# A nanobody against a response regulatory domain

The target is a response regulatory domain-containing protein from unclassified Betaproteobacteria.

Target sequence: MATNILVVDDNPDLGLTLKLALELEGYAAEIATTGTEALARQRQNPAHVVITDIFMPDSDGFELIGTVKREFPATRIIVMSGGGQKLKRDYLSSAELMGVDATLQKPFEIGDLLKVLKSF

Starting nanobody, numbered sequentially along the chain: EVQLVESGGGLVQAGESLRLSCAASGSISSFYFVGWYRQPPGKQREGVAAIESSGDLYYAESVKGRFAISKANAKNTVYLQMNSLRPEDTAVYYCKVIKKRDIYWGQGTQVTVSS

Structure prediction before any mutation:
Amino acid sequence: MATNILVVDDNPDLGLTLKLALELEGYAAEIATTGTEALARQRQNPAHVVITDIFMPDSDGFELIGTVKREFPATRIIVMSGGGQKLKRDYLSSAELMGVDATLQKPFEIGDLLKVLKSF
Amino acid sequence: EVQLVESGGGLVQAGESLRLSCAASGSISSFYFVGWYRQPPGKQREGVAAIESSGDLYYAESVKGRFAISKANAKNTVYLQMNSLRPEDTAVYYCKVIKKRDIYWGQGTQVTVSS
């Protein structure tokens, strides 16, 4: 039973790193680098889990979260906190108010992400 | 740069209503996220209500059905209508907006609900 994961981050090196780590653990993973690309991929092949950075200056991560929750209510959402040190808590608190399934503060170890995924 | 000024707080009795306003110094039509947060006495700040850019509304469970968030783009103002107030709603209420990467907070307005 392969859980299908979509990783959304404007840093393609982080996206690739997460994809490879998730695949080693038996997940199927795809990458998007913008909210527009993420929604297109999600509509074509809905993921069980979307892992997204909310701090993407060229994409509205809040709109992405809202759209996924509305159109794909069974999809779990993990929000990664990007941005500056003080701003991380403010981004995470916004995602929490929107009712996402989990939050992770960057930088995080892959093991922390895997614990969240296994808790679903 | 965006400055936010909250108003409308005060002392009220349980069961009464208040309407908070958050006036912005710039256009609010392009904000990614607009929300109200509160800090009860001796507790950490917590989320109350939010609007994200597509217009979807979000509420903390403790305020659903009693509070309503809205915005008036023409007035650059965000509102929080608070009905059926309870003593546990006593807090400093803060307006928060996110414009792309930048986060802006107001200075807060005190709401006190007596039993």
């Amino acid at each position: 039973m392969a859980t299908n994961i979509l990783v959304v981050d404007d840093n393609p090196d982080l996206g690739l790193t997460l994809k490879l780590a998730l695949e080693l653990e038996g997940y199927a993973a795809e990458i998007a680098t913008t909210g527009t690309e993420a929604l297109a991929r999600q509509r074509q092949n809905p993921a069980h889990v979307v892992i997204t950075d909310i701090f993407m200056p060229d994409s509205d991560g809040f709109e992405l979260i809202g759209t996924v929750k509305r159109e794909f209510p069974a999809t779990r959402i993990i929000v990664m906190s990007g941005g500056g040190q003080k701003l991380k808590r403010d981004y995470l608190s916004s995602a929490e108010l929107m009712g996402v399934d989990a939050t992770l503060q960057k930088p995080f170890e892959i093991g922390d992400l895997l614990k969240v995924l296994k808790s679903f | 740069e965006v400055q936010l000024v909250e108003s409308g707080g005060g002392l009220v009795q349980a069961g009464e209503s208040l309407r908070l306003s958050c006036a912005a110094s710039g256009s609010i039509s392009s904000f990614y996220f607009v929300g109200w947060y509160r800090q009860p006495p001796g507790k950490q700040r917590e989320g109350v209500a939010a609007i994200e850019s597509s217009g979807d509304l979000y509420y903390a469970e403790s305020v659903k059905g009693r509070f309503a968030i809205s915005k008036a783009n023409a007035k650059n103002t965000v509102y929080l209508q608070m009905n059926s107030l309870r003593p546990e709603d006593t807090a400093v209420y803060y307006c928060k907006v996110i414009k792309k990467r930048d986060i802006y907070w107001g200075q807060g307005t005190q709401v006190t609900v007596s039993s």

Every structure and every effect on binding described here is a computed prediction, not a measurement.

## Position 58 and other loop contacts

The first mutant is p.Tyr58Phe, in CDR2 of the nanobody, where the tyrosine rests against target Met98. Predicted affinity is essentially unchanged, so the starting design remains the incumbent, the best design so far. Phe58 keeps the Met98 contact and also reaches target Lys69. The hydroxyl therefore seems dispensable.

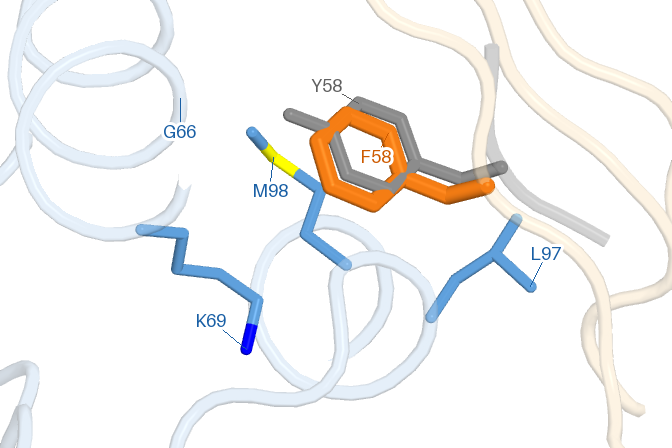
The p.Tyr58Phe swap near target Lys69 and Met98, with the old side chain gray, the new one orange and target residues blue. Each close-up shows one of several predicted models, with close polar atoms joined by dashes; the text follows the consensus of the predictions, so the two can differ.

The swap p.Tyr58Asn replaces the same ring on target Met98 with a small amide. Predicted affinity falls sharply, and the nanobody can no longer be placed reliably on the target. Asparagine is probably too short and polar to cover a greasy methionine side chain.

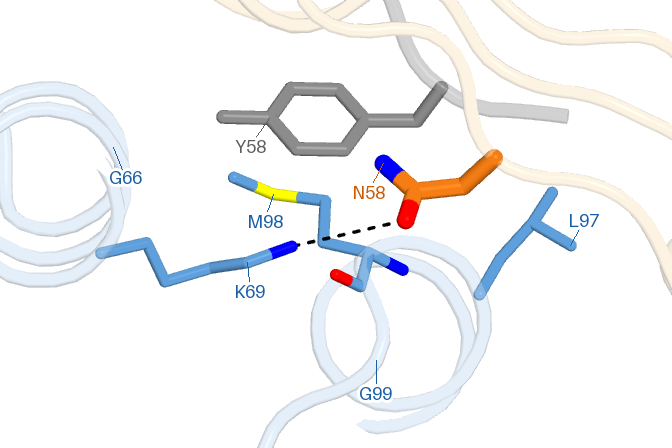
The p.Tyr58Asn swap near target Lys69, Leu97 and Met98.

Next, p.Asp56Gln + p.Tyr58Arg alters both the CDR2 aspartate that forms a salt bridge with target Arg70 and the ring on Met98. There is a large decrease in predicted affinity, and the binding arrangement becomes uncertain. Losing an ion pair while adding positive charge near target Lys69 and Arg70 could be costly, though the two effects cannot be separated.

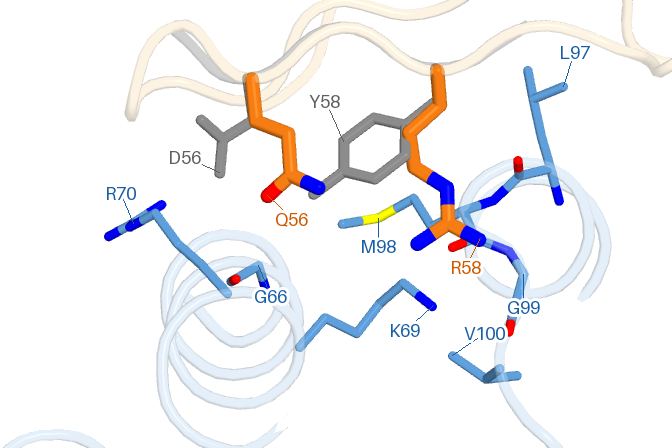
The p.Asp56Gln + p.Tyr58Arg mutant laid onto the incumbent's pose, near target Lys69, Arg70 and Met98.

In p.Phe33Arg + p.Tyr58Lys, the Met98 contact of Tyr58 changes along with CDR1's Phe33, which lies against target Phe62, Ser94 and Met98. Predicted affinity falls steeply, with no dependable model of the complex. Both swaps bring charge to a largely nonpolar patch, where shedding water would be expensive, and either could be responsible.

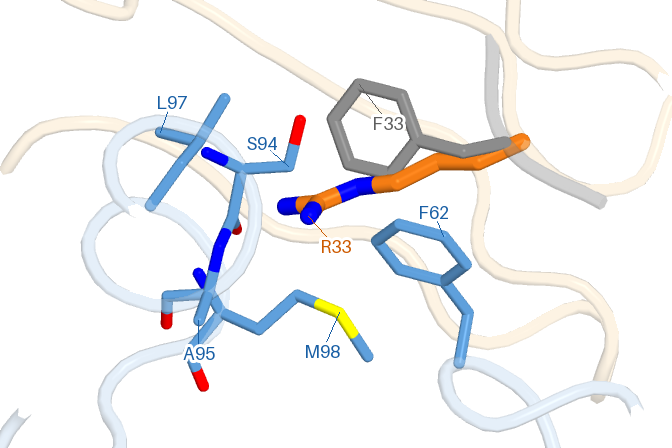
The p.Phe33Arg swap laid onto the incumbent's pose, near target Phe62, Ser94 and Met98.

## CDR3 and the surface around target Asp60

Nanobody Ile103, in CDR3, nestles against target Leu87, Asp90 and Tyr91. With p.Ile103Trp, predicted affinity decreases greatly, and the nanobody has no well-defined position. The large indole may be hard to accommodate without disturbing the surrounding loop.

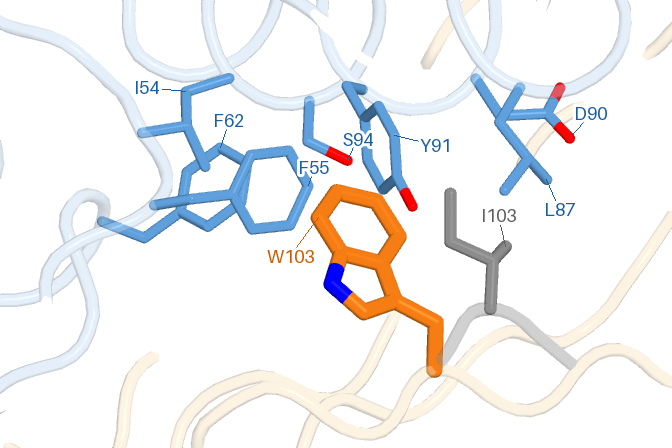
The p.Ile103Trp swap near target Leu87, Asp90 and Tyr91.

The mutant p.Ser53Arg lengthens a CDR2 residue that hydrogen-bonds to target Asp60. Predicted affinity falls. Arg53 forms salt bridges with target Asp60 and Glu63, but nanobody Tyr32 loses contact with target Phe62. In this setting, the attractive ion pairs apparently do not make up for disturbed packing nearby.

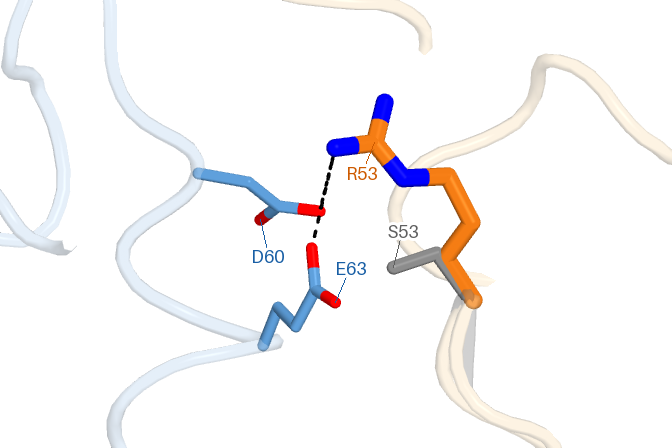
The p.Ser53Arg swap near target Asp60 and Glu63.

The pair p.Tyr32Glu + p.Ile98Leu changes CDR1's Tyr32, which touches target Ser59, Asp60 and Phe62, and CDR3's Ile98, which touches target Phe62 and Tyr91. The result is a steep fall in predicted affinity and an unreliable model of the complex. Glutamate may be repelled by Asp60, or leucine's different branching may fit the aromatic rings poorly.

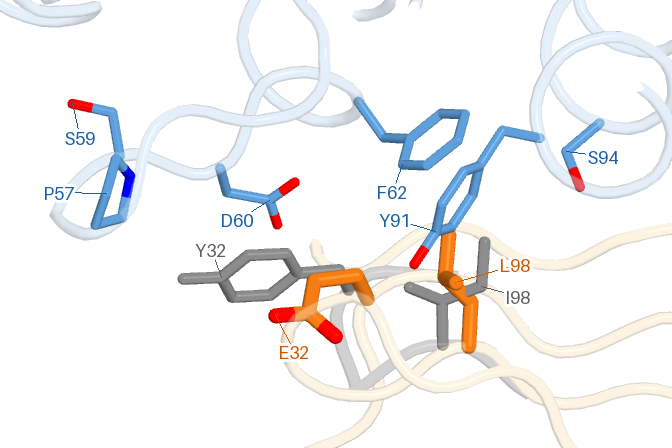
The p.Tyr32Glu + p.Ile98Leu swaps near target Asp60, Phe62 and Tyr91.

With p.Ile103Asn, the isoleucine against target Leu87, Asp90 and Tyr91 becomes a polar residue of similar size. Predicted affinity decreases. Asn103 touches and hydrogen-bonds to Tyr91 but lets go of the other two. Elsewhere, nanobody Tyr32 leaves target Phe62, Glu52 leaves Met98, and Lys96 loses its bond to Ser93. A hydrogen bond seems a poor exchange for nonpolar packing here.

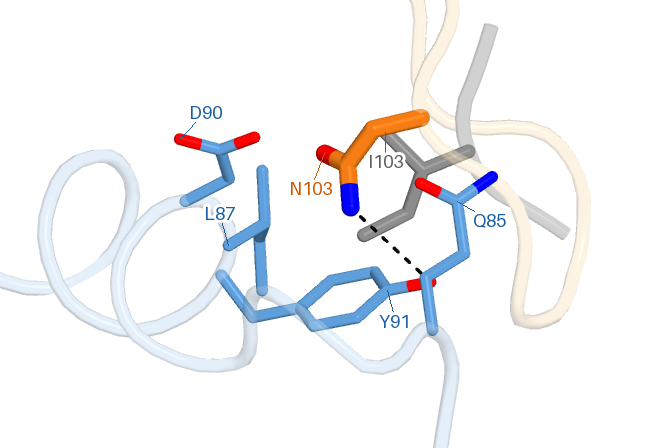
The p.Ile103Asn swap near target Leu87, Asp90 and Tyr91.

The mutant p.Arg101Tyr + p.Ile103Trp changes Ile103 again, together with CDR3's Arg101, which lies along target Phe55 and Pro57 and bonds to Tyr91 through its backbone. Predicted affinity falls. Trp103 now settles against target Lys86, Leu87 and Tyr91 and hydrogen-bonds to Asp90, while Tyr101 only grazes Pro57 and Tyr91. The decrease is milder than with tryptophan alone, suggesting that room for the indole depends on the rest of the loop.

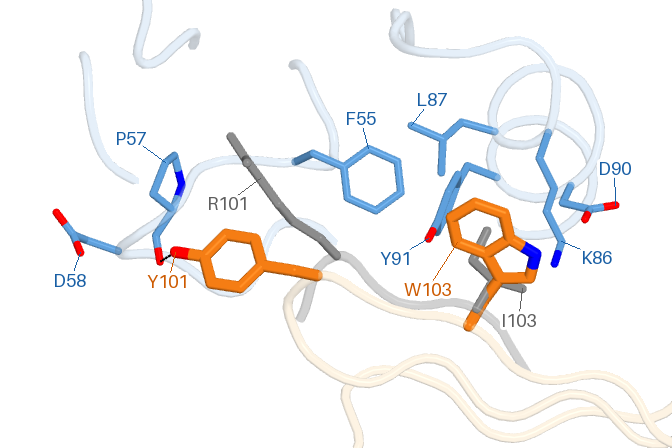
The p.Arg101Tyr + p.Ile103Trp swaps near target Phe55, Pro57, Leu87, Asp90 and Tyr91.

## CDR2 and the patch around target Met98

In CDR2, Glu52 leans on target Met98, and p.Glu52Ile turns it into a branched hydrocarbon. Predicted affinity rises, and this mutant becomes the incumbent. Ile52 contacts both Phe62 and Met98. Nanobody Tyr58 gains target Lys69, although Arg101 releases Pro57. The likely benefit is twofold: a nonpolar side chain covers a nonpolar patch, and a negative charge disappears from the vicinity of target Glu63.

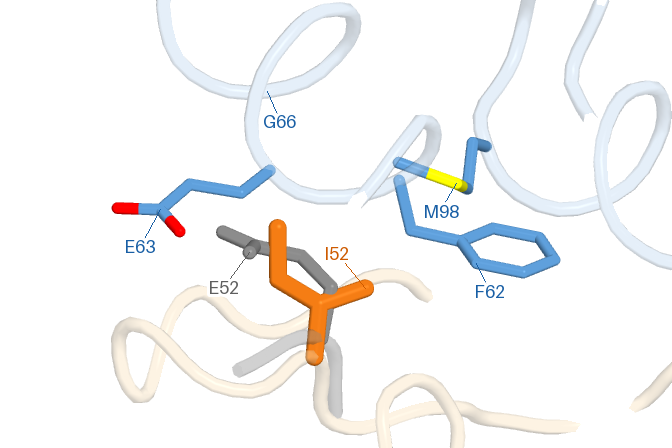
The p.Glu52Ile swap near target Phe62, Glu63 and Met98.

The swap p.Ala50Pro affects a small CDR2 residue touching target Leu97. Predicted affinity decreases sharply. Pro50 still meets Leu97, but nanobody Lys96 and Trp105 no longer lie against target Asp90, and Trp105 loses its hydrogen bond there. Proline restricts the backbone and lacks an amide hydrogen, so it may distort the strand and shift distant contacts.

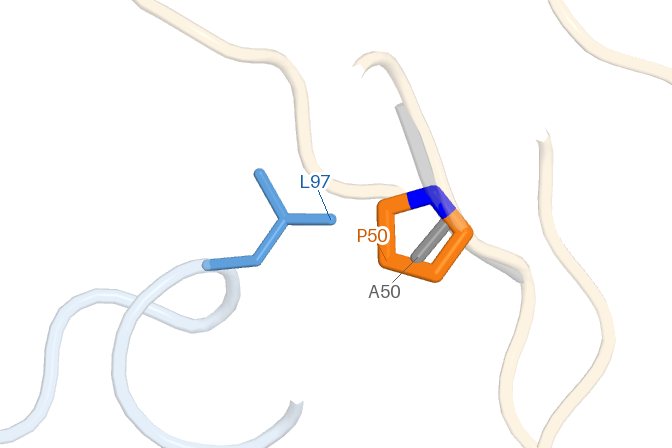
The p.Ala50Pro swap beside target Leu97.

The mutant p.Tyr58Trp enlarges the ring that now spans target Lys69 and Met98. A large fall in predicted affinity follows. Trp58 keeps both partners and nanobody Ser54 gains a backbone hydrogen bond to target Glu63, while framework Tyr37 loses target Leu97. The extra bulk may tilt the nanobody, but these contacts do little to explain so large an effect.

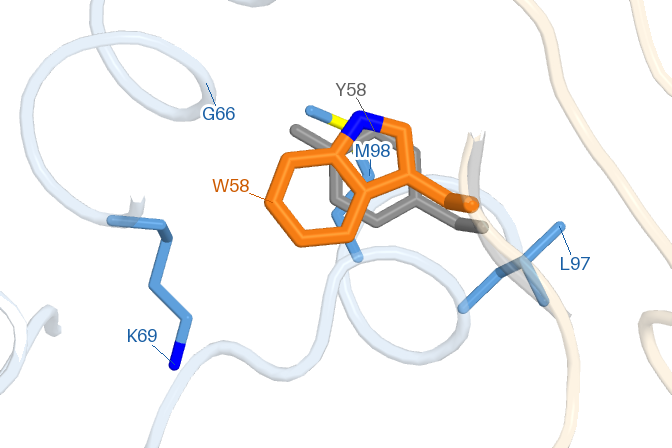
The p.Tyr58Trp swap near target Lys69, Leu97 and Met98.

In p.Phe33His + p.Asp102Ile, the phenylalanine against target Phe62 and Ser94 changes along with a CDR3 aspartate that only brushes Tyr91. Predicted affinity decreases. His33 keeps both contacts and hydrogen-bonds to Ser94, and Ile102 stays marginal. However, nanobody Tyr37 and Ala50 lose target Leu97, and Tyr58 loses Lys69. The more polar ring may seat less well, though the swap at 102 could contribute.

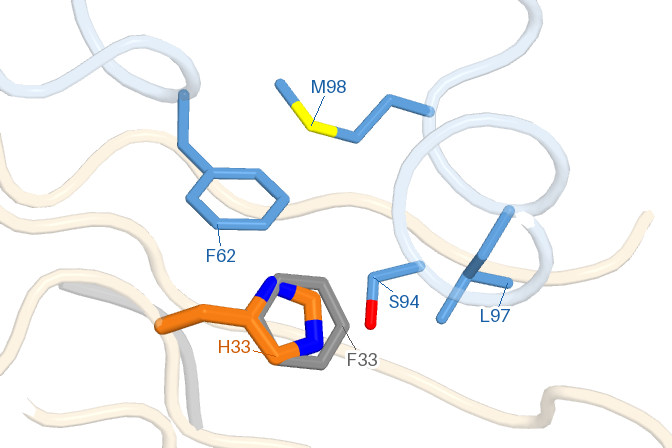
The p.Phe33His swap near target Phe62, Ser94, Leu97 and Met98.

The swap p.Ser53Arg returns, again replacing the serine bonded to target Asp60, this time next to Ile52. Predicted affinity increases, making this the new incumbent. Arg53 forms a salt bridge with Asp60, lies against target Glu63 and bonds to it through the backbone. Nanobody Ile52 also reaches Glu63, and Ser54 adds hydrogen bonds to it.

The same swap lowered predicted affinity beside Glu52, so its value depends on its neighbor. Removing that glutamate plausibly lets the whole loop approach the acidic Glu63.

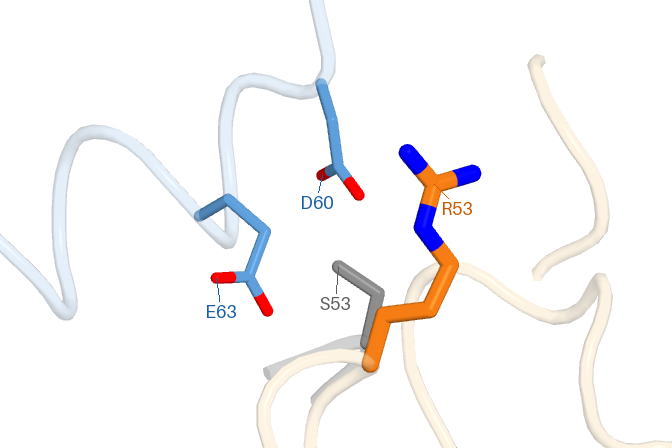
The p.Ser53Arg swap near target Asp60 and Glu63.

On this background, p.Tyr58Phe again removes the hydroxyl from the ring touching target Lys69 and Met98. Predicted affinity holds about steady, and the incumbent keeps its tyrosine. Phe58 preserves both contacts, supporting the idea that the six-membered ring is what matters.

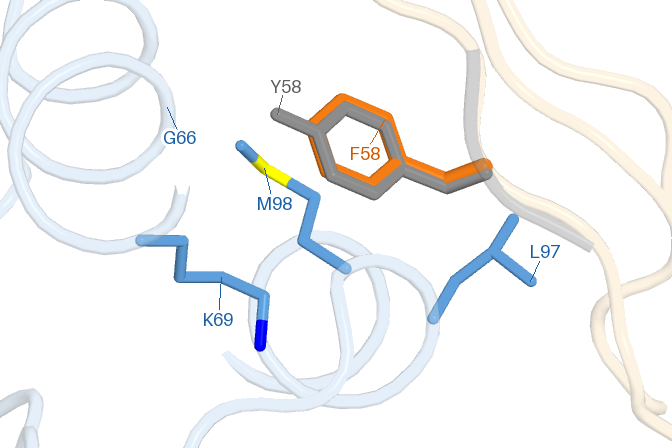
The p.Tyr58Phe swap near target Lys69 and Met98.

## Contacts across the three loops

The mutant p.Tyr32Lys + p.Ile52Arg changes the tyrosine on target Asp60 and Phe62 and the isoleucine on Phe62, Glu63 and Met98. Predicted affinity falls a long way. Lys32 finds no lasting partner. Arg52 keeps Phe62 and Met98 and pairs with Glu63, but sits close to the like charge of target Arg70. Nanobody Arg53 and Ser54 lose their backbone bonds to Glu63, while Tyr58 gains target Leu97 and Arg101 regains Pro57. Repulsion and a displaced CDR2 are plausible causes, though neither swap is tested alone.

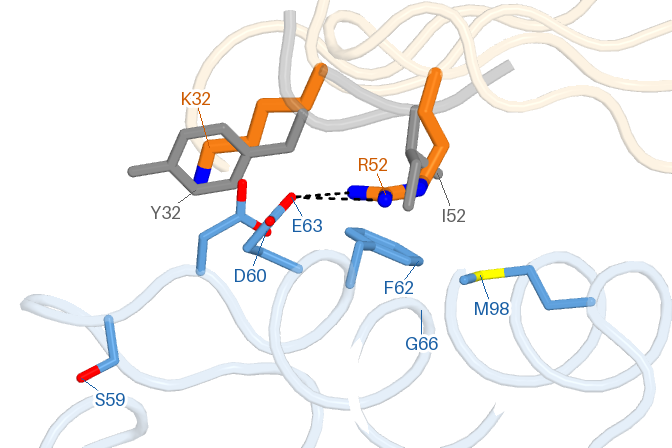
The p.Tyr32Lys + p.Ile52Arg swaps near target Asp60, Phe62, Glu63 and Met98.

With p.Phe33Trp + p.Ile52Leu, two neighbors on target Phe62 and Met98 change shape; Phe33 also touches Ser94, and Ile52 touches Glu63. Predicted affinity decreases. The new residues retain these partners, and Trp33 adds target Leu97. Meanwhile nanobody Tyr37 and Ala50 lose Leu97, and Tyr37 loses a hydrogen bond to the backbone of target Ser93. The indole may crowd them out, although leucine's part is unknown.

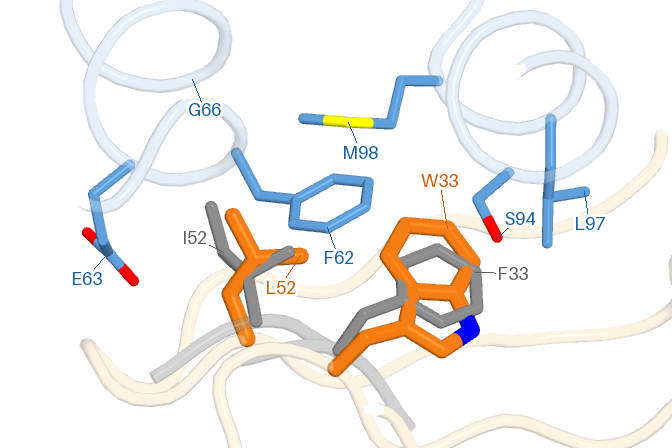
The p.Phe33Trp + p.Ile52Leu swaps near target Phe62, Glu63, Leu97 and Met98.

The pair p.Tyr58Glu + p.Ile103Thr alters the ring on target Lys69 and Met98 and the isoleucine now touching Asp90 and Tyr91. Predicted affinity falls markedly. Glu58 keeps only Met98, forming no salt bridge with Lys69, and Thr103 makes just glancing contact with Asp90 and Tyr91. Both sites probably suffer from losing nonpolar surface, as each did with asparagine.

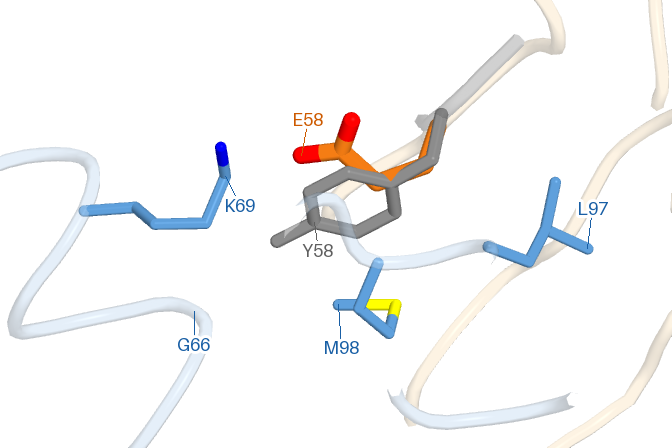
The p.Tyr58Glu swap near target Lys69 and Met98.

In p.Tyr32Ser + p.Ile103Val, both the tyrosine on target Asp60 and Phe62 and the isoleucine on Asp90 and Tyr91 become smaller. Predicted affinity rises, and the mutant takes over as incumbent. Ser32 only skims its partners, while Val103 meets Leu87 as well as Asp90 and Tyr91. Nanobody Tyr37 loses its hydrogen bond to target Ser94. Valine has threonine's shape without the hydroxyl and may fit more snugly than isoleucine, or serine may relieve crowding near Arg53. Neither swap can be credited alone.

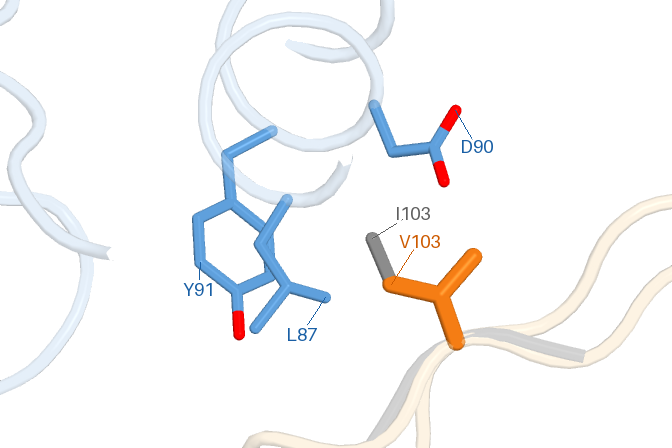
The p.Ile103Val swap near target Leu87, Asp90 and Tyr91.

## The interface as a whole

The best design is this last incumbent, p.Tyr32Ser + p.Glu52Ile + p.Ser53Arg + p.Ile103Val. Its interface is modelled with confidence, and its predicted affinity is far above that of the starting nanobody.

Final sequence: EVQLVESGGGLVQAGESLRLSCAASGSISSFSFVGWYRQPPGKQREGVAAIIRSGDLYYAESVKGRFAISKANAKNTVYLQMNSLRPEDTAVYYCKVIKKRDVYWGQGTQVTVSS

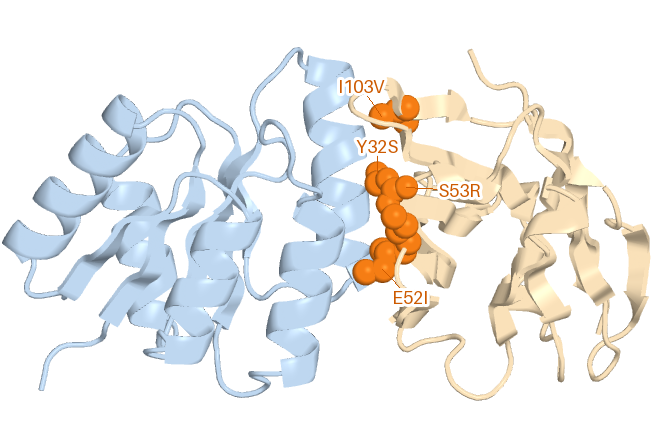
The final complex, with the target pale blue, the nanobody pale orange and the side chains that differ from the start shown as orange spheres.

The predictions favor nonpolar side chains of moderate size over the target's helical patch of Phe62, Leu97 and Met98. On the nanobody, that means Phe33, Ile52, a small Ala50, and tyrosine or phenylalanine at 58, with Ile98 also covering target Phe62. Against target Leu87, Asp90 and Tyr91, they favor valine or isoleucine at 103. Position 32 can do without its ring, at least as serine alongside Val103.

Polar partners are favored around these patches. Nanobody Arg53 and Ser54 engage target Asp60 and Glu63, with the arginine helping only once Ile52 is in place. The design also retains Asp56 against target Arg70, Arg101 against Phe55 and Tyr91, and hydrogen bonds from Tyr37, Lys96 and Trp105 to the helix bearing Asp90, Ser93 and Ser94, although none of these residues is varied alone.

The predictions disfavor proline at 50, and tryptophan or a small polar residue at 58 or 103. Mutants with charge at 32, 33 or 58, arginine at 52, or another ring at 33 also lose predicted affinity, though always with a second swap present. Above all, they favor preserving nonpolar packing: a new hydrogen bond or salt bridge does not appear to pay when neighboring contacts are lost to make it.